The target is a sensor of blue light using FAD, from Betaproteobacteria.

Target sequence: MTDLVAVAYVSSAAHPFFEDELERLLVGARQANESEGITGVLLYDDGTFFQYIEGPAEGIDRIYKRIKASHEHHGLIQLFNRKVHERNFQDWSMGFTKAPKSMLLSLSQASWEEMVSTHKGKLNVGSGIKLLLEFWSKAVRR

Starting minibinder sequence: MSEFERKREIRDRVAEALAKVGDEYGDEDLKAQLVFLAIPAARGDEALERAAKRGEMLEILEALVDRALRDPRYRDDPDLKRIRDALRRARQ

Co-folded model of the target and the binder:
Amino acid sequence: MTDLVAVAYVSSAAHPFFEDELERLLVGARQANESEGITGVLLYDDGTFFQYIEGPAEGIDRIYKRIKASHEHHGLIQLFNRKVHERNFQDWSMGFTKAPKSMLLSLSQASWEEMVSTHKGKLNVGSGIKLLLEFWSKAVRR
Amino acid sequence: MSEFERKREIRDRVAEALAKVGDEYGDEDLKAQLVFLAIPAARGDEALERAAKRGEMLEILEALVDRALRDPRYRDDPDLKRIRDALRRARQ
Repeated sequence: MTDLVAVAYVSSAAHPFFEDELERLLVGARQANESEGITGVLLYDDGTFFQYIEGPAEGIDRIYKRIKASHEHHGLIQLFNRKVHERNFQDWSMGFTKAPKSMLLSLSQASWEEMVSTHKGKLNVGSGIKLLLEFWSKAVRR
Repeated sequence: MSEFERKREIRDRVAEALAKVGDEYGDEDLKAQLVFLAIPAARGDEALERAAKRGEMLEILEALVDRALRDPRYRDDPDLKRIRDALRRARQ
């Protein structure tokens, strides 16, 4: 049985990302993450990336190495890397503090908003989800 | 230097300083909460941008955390009090 690992990080975008770039990022990352059995979310907020990913340890290792090497961002700070006993996400998607106009990005945003609504206010959410919701609530309040 | 690059530089320097504080305490939850404070504090605040260039970001973040603790919504937040104390120690 493959161990599940979760990793979360924050980083700075190398440049402002516009919707066509975010669409390409979403499509490419979804394909790569799906091929490795990785679920989670990448949040984009005005030049800041925050990502939570979970999946098999070997897939996480390969994808995280690619993330750390990417020139699309700098200043990566890992928040945690730990074993988890169950998944918190059914797929991998993106979420945005600035409501997107693109159809593709809007569908991904709706998936993220449903996740937020499902867990908002619950006391027994996992620590990784708790941190993700804390980040999101602070980012949205601006 | 573009405005985007200045905000990124400030955010990076603040987040690095706060991550160091969190690492010194060995507390992942504290580290994350400190880094999360840096993200909104770096947006559009010209004073924070100037201080980051001078390496004074910890003092400004301590002031922001103190301001949050004066807000009734956060006055009794034990994590913010812990972060405030950590910022004060890091400046010594």

All structures here are predicted, and the binding outcomes are computed from their interfaces rather than measured.

Design 1 introduces Ala19His + Lys31Arg + Ile39Glu into the starting binder, where Ala19 touches target Ile77, Lys31 hydrogen-bonds to the backbone of target Gln78, and Ile39 rests against target Val10, Thr48 and Phe135. With these mutations, the binder is predicted to grip the target far worse, so none is kept. No reliable binding pose emerges. A plausible cause is the cost of burying glutamate in a largely nonpolar patch, although the three mutations cannot be separated.

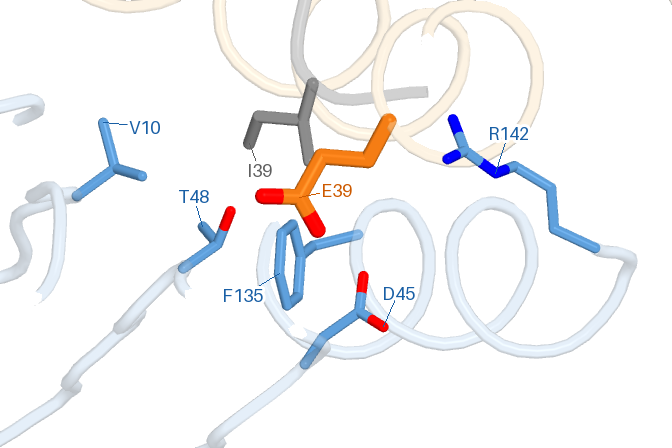
Ile39Glu is overlaid on the earlier pose, with the old side chain gray, the new one orange, and target Val10, Asp45, Thr48, Phe135 and Arg142 blue. The close-ups each come from a single predicted structure, whose polar contacts are dashed; the text follows the consensus of the predictions, so the two can differ.

Design 2 introduces Lys7Arg + Phe36Tyr + Pro40Ala into the starting binder. Lys7 has no steady partner, while on helix 2, Phe36 touches target Phe50, Leu79, Leu131 and Phe135, and Pro40 touches target Arg142. The resulting binder outperforms its parent in predicted binding and becomes the best design so far. Tyr36 keeps most of those neighbors, reaches target Glu134 and Lys138, and hydrogen-bonds to the backbone of target Leu131. Ala40 retains proline's contact, and Arg7 stays free. Elsewhere, binder Asp29 and Gln33 gain polar contacts with target Lys130 and Lys138, respectively. Adding a hydroxyl while preserving the ring may help, but that mutation is not tested alone.

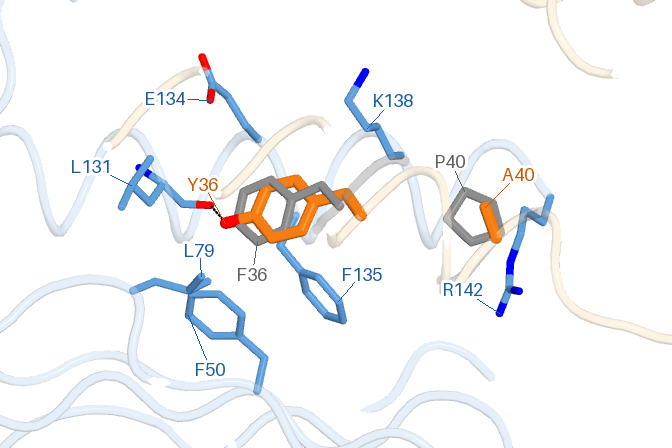
Phe36Tyr + Pro40Ala appear with target Phe50, Leu79, Leu131, Phe135, Lys138 and Arg142.

Design 3 adds Phe4Gln + Glu28Arg + Arg73Trp to design 2. Phe4 lies against target His15 and Pro16, Glu28 forms a salt bridge with target Arg82, and Arg73 grazes target Arg142. The thing to know about this combination is that it greatly weakens the modelled interaction, and it is discarded. The binder cannot be placed reliably. Reversing the charge at position 28 likely turns attraction into repulsion, and losing the Phe4 ring may add to the cost.

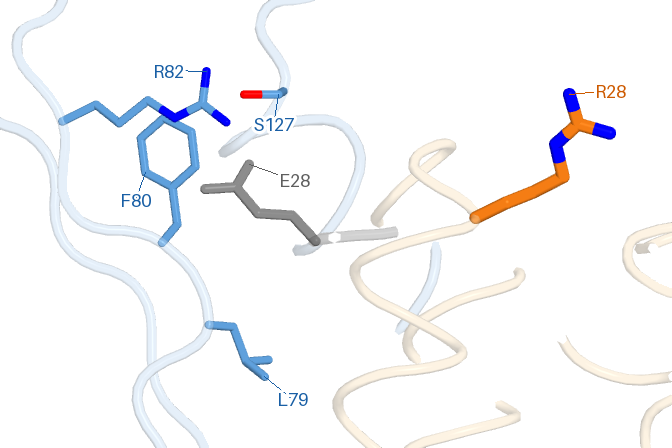
Glu28Arg is overlaid on the earlier pose near target Phe80 and Arg82.

Design 4 adds Asp45Pro + Arg50Glu + Lys53Arg to design 2, changing helix 3 residues that have no steady target contact. For binding, the prediction is strongly favorable, and this becomes the best design so far. Glu50 forms a salt bridge with target Lys138, while Pro45 and Arg53 find no lasting partner. Binder Arg7 also pairs with target Asp46, although binder Arg54 now sits near the like charge of target Lys138 and a few earlier contacts disappear. An acid plausibly suits this basic stretch of target helix better than arginine, but the gain belongs to the three mutations together.

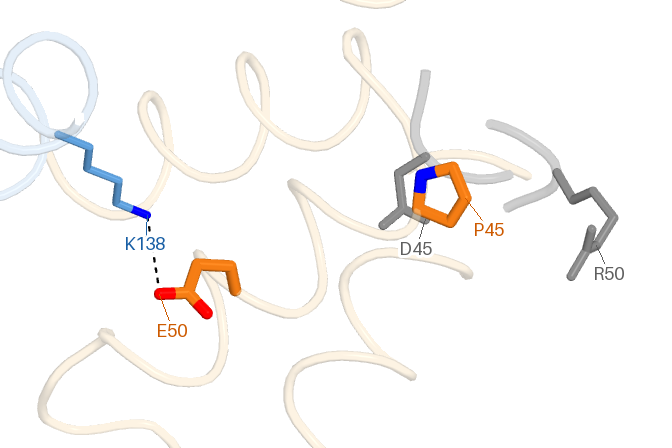
Arg50Glu + Asp45Pro appear with target Lys138, with the old binder overlaid on the new pose.

Design 5 adds Asp29Phe + Val35Thr + Tyr36Leu to design 4. There, Asp29 hydrogen-bonds to target Ser127 and Gly128, Val35 touches target Val10 and Leu79, and Tyr36 lies against target Leu131, Leu132 and Phe135. The variant is expected to bind less strongly and is not kept. Thr35 and Leu36 retain the same neighbors, whereas Phe29 touches target Ser127, Gly128 and Leu131 without hydrogen bonding. Those lost bonds, or a poorer nonpolar fit at positions 35 and 36, could explain the decline.

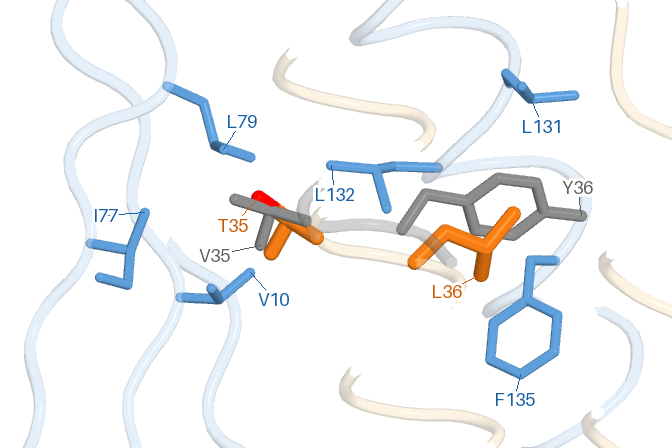
Tyr36Leu + Val35Thr appear with target Val10, Leu79, Leu131, Leu132 and Phe135.

Design 6 adds Arg11Thr + Asp29Leu + Ile39Val to design 4. Arg11 hydrogen-bonds to target Ser12, Gly47 and Thr48, Asp29 bonds to target Ser127 and Gly128, and Ile39 touches target Thr48. Predicted binding goes down sharply. No dependable pose remains, perhaps because threonine lacks arginine's reach and the leucine side chain cannot hydrogen-bond.

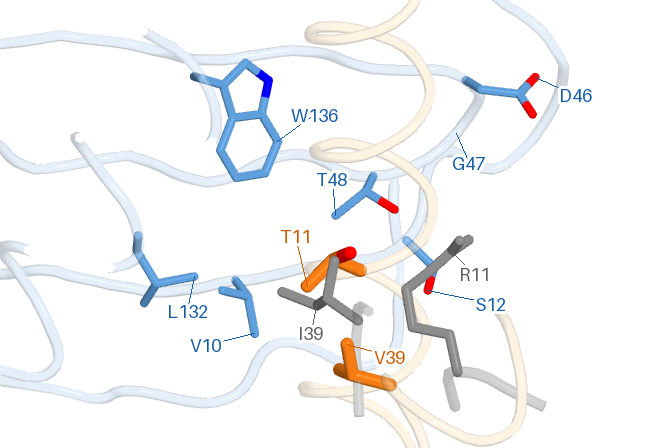
Arg11Thr + Ile39Val are overlaid on the earlier pose near target Val10, Ser12, Gly47 and Thr48.

Design 7 adds Arg11His + Lys31Leu + Arg43Ile to design 4. Arg11 bonds to target Ser12, Gly47 and Thr48, Lys31 bonds to target Gln78, and Arg43 forms a salt bridge with target Asp45 while touching target Phe135. With these mutations, the modelled grip is far worse. The new contacts are uncertain, but removing three long, basic side chains probably breaks polar links from both helices.

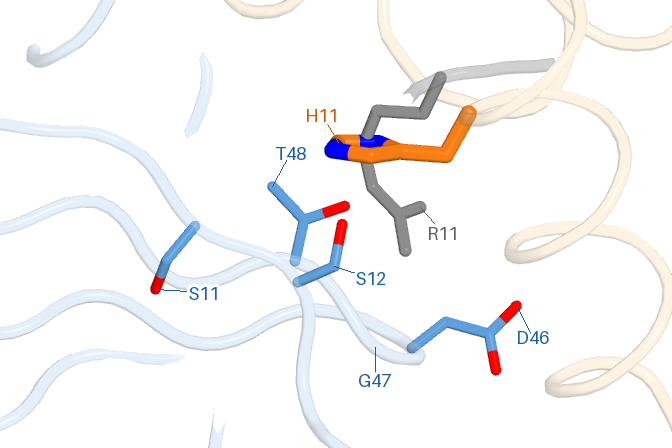
Arg11His is overlaid on the earlier pose near target Ser12, Gly47 and Thr48.

Design 8 adds Phe4Leu + Glu16Ile + Glu50Lys to design 4. Phe4 covers target His15, Pro16 and Gly47, Glu16 brushes target Ile77, and Glu50 pairs with target Lys138. This binder falls far short of the best design so far in predicted binding. Leu4 touches target Asp46 instead, Ile16 remains peripheral, and Lys50 loses the salt bridge. Binder Arg8 and Arg11 also lose hydrogen bonds to the target backbone. Both a loosened helix 1 and the charge reversal may contribute.

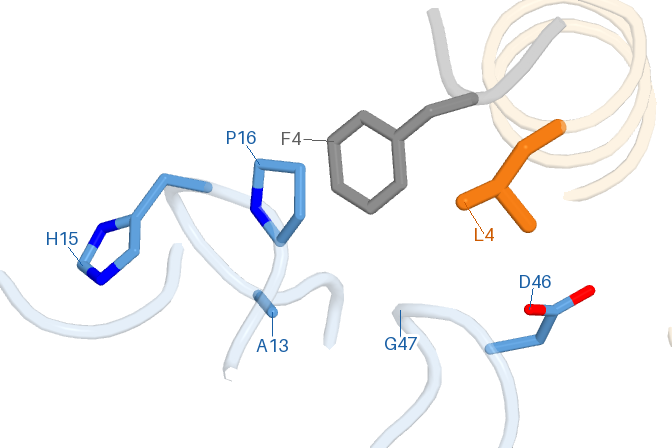
Phe4Leu appears with target His15, Pro16, Asp46 and Gly47.

Design 9 adds Phe4Ile + Gln33Leu + Arg54His to design 4. Phe4 sits by target Pro16, and Gln33 hydrogen-bonds to target Ser127 and touches target Leu131. Arg54 also touches that leucine and pairs with target Glu134, close to target Lys138 and Arg141. The main point is that these mutations greatly weaken the predicted interaction. The pose is unresolved. Any relief of repulsion at position 54 seems outweighed by lost aromatic and polar contacts.

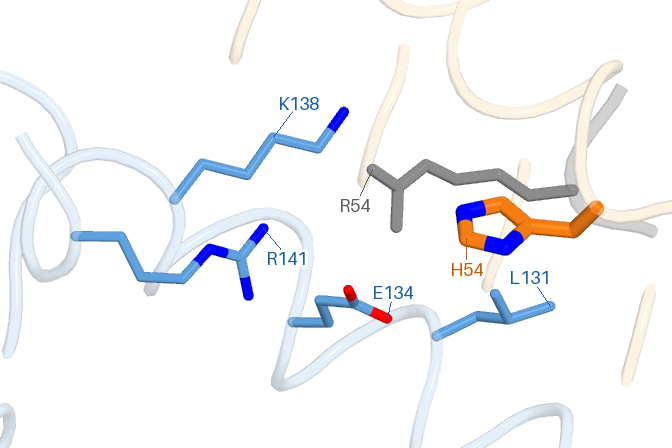
Arg54His is overlaid on the earlier pose near target Leu131, Glu134, Lys138 and Arg141.

Design 10 adds Val14Leu + Tyr36Leu + Glu56Asp to design 4. Val14 has no steady target contact, Tyr36 meets target Leu131, Leu132 and Phe135, and loop residue Glu56 hydrogen-bonds to target Ser127. The computed effect on binding is strongly unfavorable. The binder shifts, Leu36 moves to target Leu79, and neither Leu14 nor Asp56 engages the target. Because Leu36 keeps its neighbors in design 5, the shorter acid or the bulkier residue 14 may contribute to this movement.

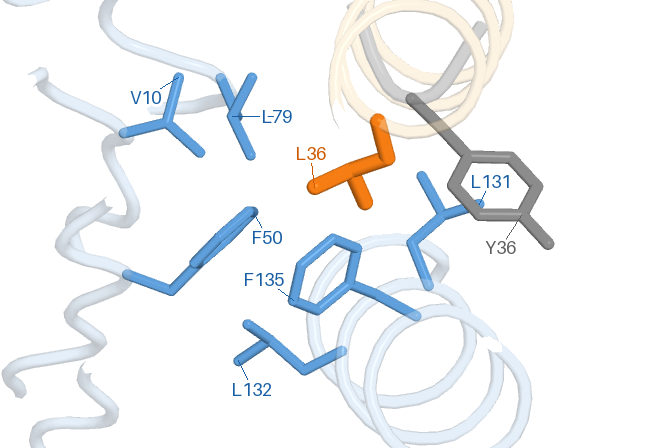
Tyr36Leu appears with target Leu79, Leu131, Leu132 and Phe135.

Design 11 adds Asp29Lys + Lys31Glu + Arg43Tyr to design 4. Asp29 bonds to target Ser127 and Gly128, Lys31 to target Gln78, and Arg43 pairs with target Asp45. The variant is expected to bind much less strongly, and no trustworthy pose is found. The charge reversals exchange hydrogen-bond donors and acceptors, probably mismatching the target backbone, and tyrosine cannot replace the salt bridge.

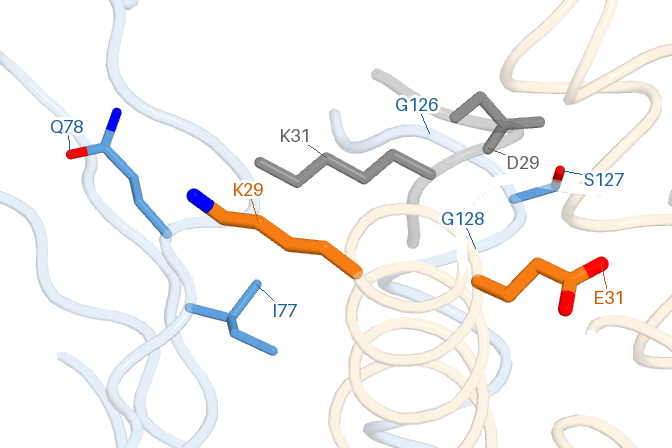
Asp29Lys + Lys31Glu are overlaid on the earlier pose near target Gln78, Ser127 and Gly128.

Design 12 adds Gln33Phe + Tyr36Phe + Arg43His to design 4. Gln33 bonds to target Ser127, Tyr36 touches target Leu131, Leu132 and Phe135, and Arg43 pairs with target Asp45. With these mutations, the binder is predicted to hold the target far less well, and its placement is uncertain. Since the starting interface accommodates Phe36, lost polar contacts at positions 33 and 43 are plausible contributors.

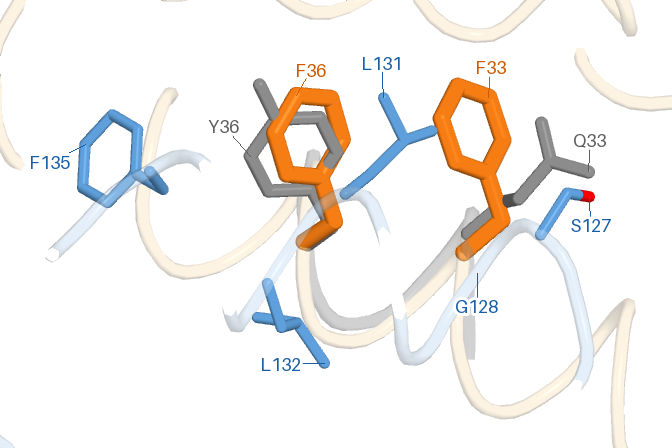
Tyr36Phe + Gln33Phe are overlaid on the earlier pose near target Ser127, Leu131, Leu132 and Phe135.

Design 13 adds Phe4Val + Glu16Met + Arg43Phe to design 4. Phe4 rests on target His15, Pro16 and Gly47, Glu16 skims target Ile77, and Arg43 contacts target Asp45 and Phe135. This binder greatly underperforms the best design so far in modelled binding. Without a credible pose, the lost ring at position 4 and salt bridge at position 43 are only likely explanations.

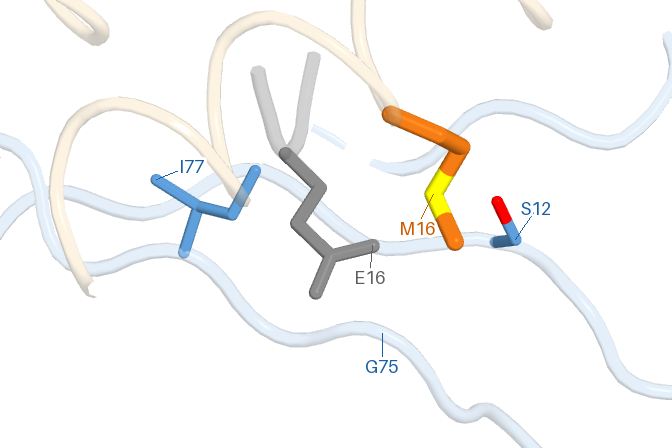
Glu16Met is overlaid on the earlier pose near target Ser12, Gly75 and Ile77.

Design 14 adds Ala19Gln + Lys31Met + Val35Ile to design 4. Ala19 touches target Ile77, Lys31 bonds to target Gln78, and Val35 meets target Val10 and Leu79. Together, the mutations markedly weaken the computed interaction, leaving no well-defined pose. Larger residues at positions 19 and 35 may crowd the target's strands, and methionine cannot donate lysine's hydrogen bond.

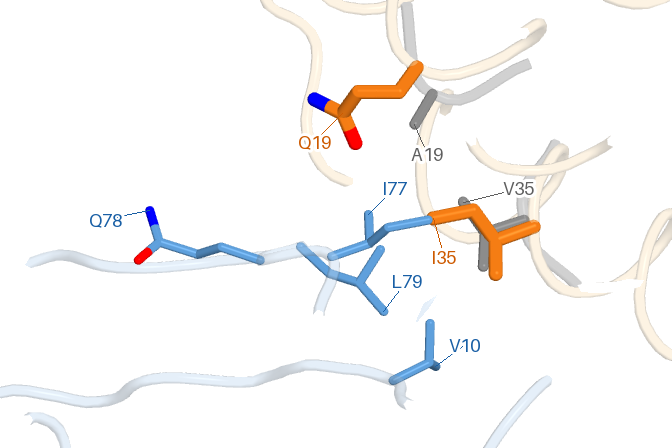
Val35Ile + Ala19Gln are overlaid on the earlier pose near target Val10, Ile77 and Leu79.

Design 15 adds Arg11Asn + Gln33Arg + Arg43Gly to design 4. Arg11 bonds to target Ser12, Gly47 and Thr48, Gln33 to target Ser127, and Arg43 pairs with target Asp45. The prediction for binding is highly unfavorable. New contacts cannot be assigned, but asparagine and glycine probably leave both arginines' partners out of reach, and glycine may also destabilize helix 2.

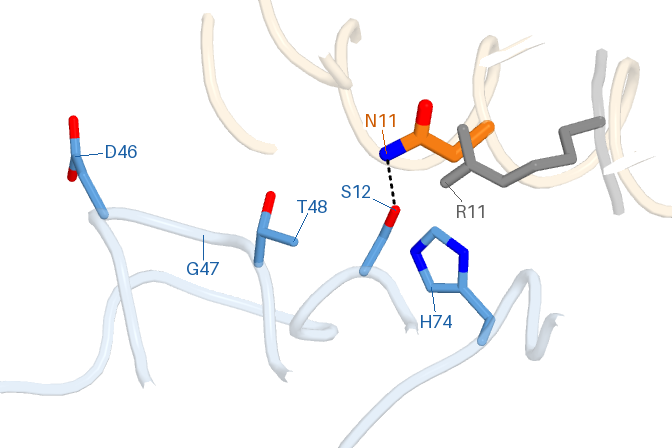
Arg11Asn appears with target Ser12, Gly47 and Thr48.

Design 16 adds Phe4Asn + Ala19Pro + Glu56Arg to design 4. Phe4 touches target His15, Pro16 and Gly47, Ala19 meets target Ile77, and Glu56 bonds to target Ser127. The variant is predicted to bind far less strongly, and its orientation is unclear. Proline may distort helix 1, compounding the likely loss of the other two residues' contacts.

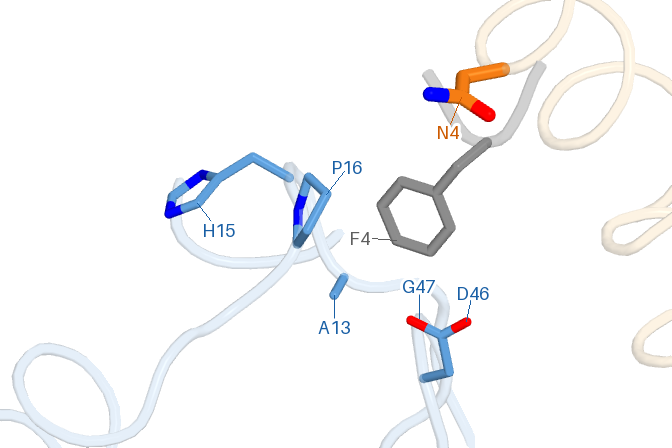
Phe4Asn appears with target His15, Pro16 and Gly47.

Design 17 adds Phe4Met + Arg8Gln + Tyr36Phe to design 4. Phe4 covers target His15, Pro16 and Gly47, Arg8 touches target Ser12 and His74 and bonds to the backbone of target Ala14, and Tyr36 meets target Leu131, Leu132 and Phe135. Expected binding is much weaker. The binder repositions, with Met4 touching only target Pro16, Gln8 touching target Ser12 and bonding to the backbone of target Ala13, and Phe36 moving to target Ser108. Phe36 occupies the nonpolar patch in the starting binder, so weaker anchoring of helix 1 may contribute to the shift.

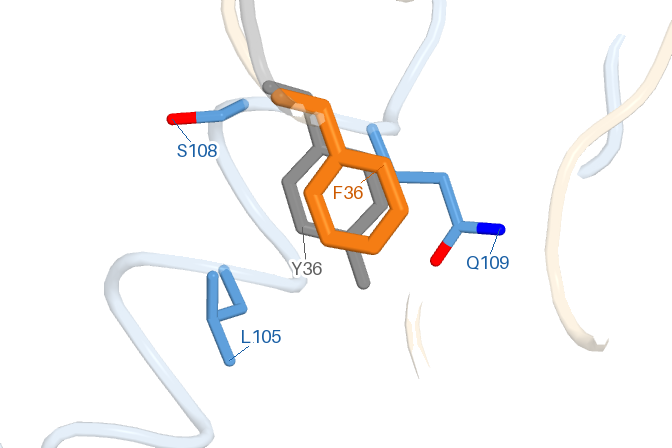
Tyr36Phe appears with target Leu105, Ser108 and Gln109, with the old binder overlaid on the new pose.

Design 18 adds Phe4Met + Ala19Arg + Gln33Met to design 4. Phe4 lies by target Pro16, Ala19 touches target Ile77, and Gln33 contacts target Ser127 and Leu131. Computed binding drops steeply, and no convincing pose results. Crowding at position 19, the missing ring and a lost hydrogen bond could each play a part.

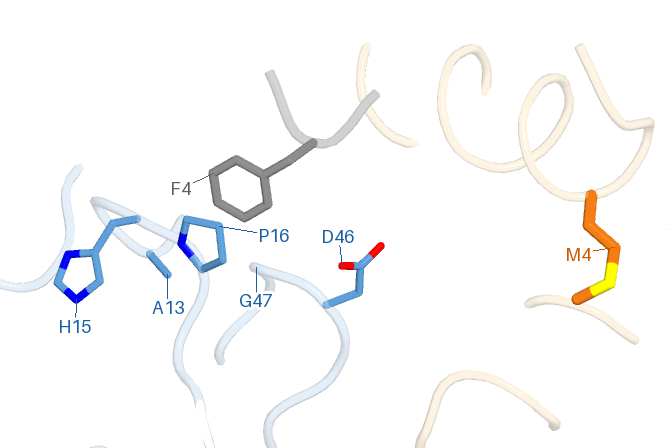
Phe4Met is overlaid on the earlier pose near target His15, Pro16 and Gly47.

The best design overall is design 4, which carries Lys7Arg + Phe36Tyr + Pro40Ala + Asp45Pro + Arg50Glu + Lys53Arg. Its interface is modelled with confidence, and its predicted binding is far better than that of the starting binder.

Final sequence: MSEFERRREIRDRVAEALAKVGDEYGDEDLKAQLVYLAIAAARGPEALEEAARRGEMLEILEALVDRALRDPRYRDDPDLKRIRDALRRARQ

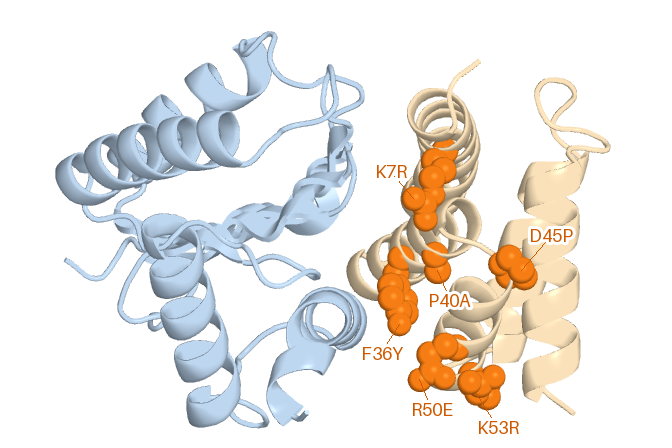
The final complex shows the target in pale blue, the binder in pale orange, and side chains that differ from the start as orange spheres.

The predictions favor a nonpolar center surrounded by matched polar contacts, although every mutation comes in a group, so individual preferences are inferred. At the center, binder Val35, Tyr36 and Ile39 cover target Val10, Thr48, Leu79, Leu131, Leu132 and Phe135. On helix 1, the favored residues are an aromatic Phe4 against target His15 and Pro16, a small Ala19 against target Ile77, and long arginines at positions 7, 8 and 11 reaching the region around target Ser12 and Asp46.

Around this center, binder Asp29, Gln33 and Glu56 hydrogen-bond to target Ser127, and binder Lys31 to the backbone of target Gln78. Acids at binder positions 28 and 50 complement target Arg82 and Lys138, while arginines at 43 and 54 complement target Asp45 and Glu134. The predictions disfavor combinations that reverse these charges, shorten the contacting arginines, replace hydrogen-bonding groups with nonpolar ones, remove the rings at positions 4 or 36, enlarge Ala19, or put a charge at position 39.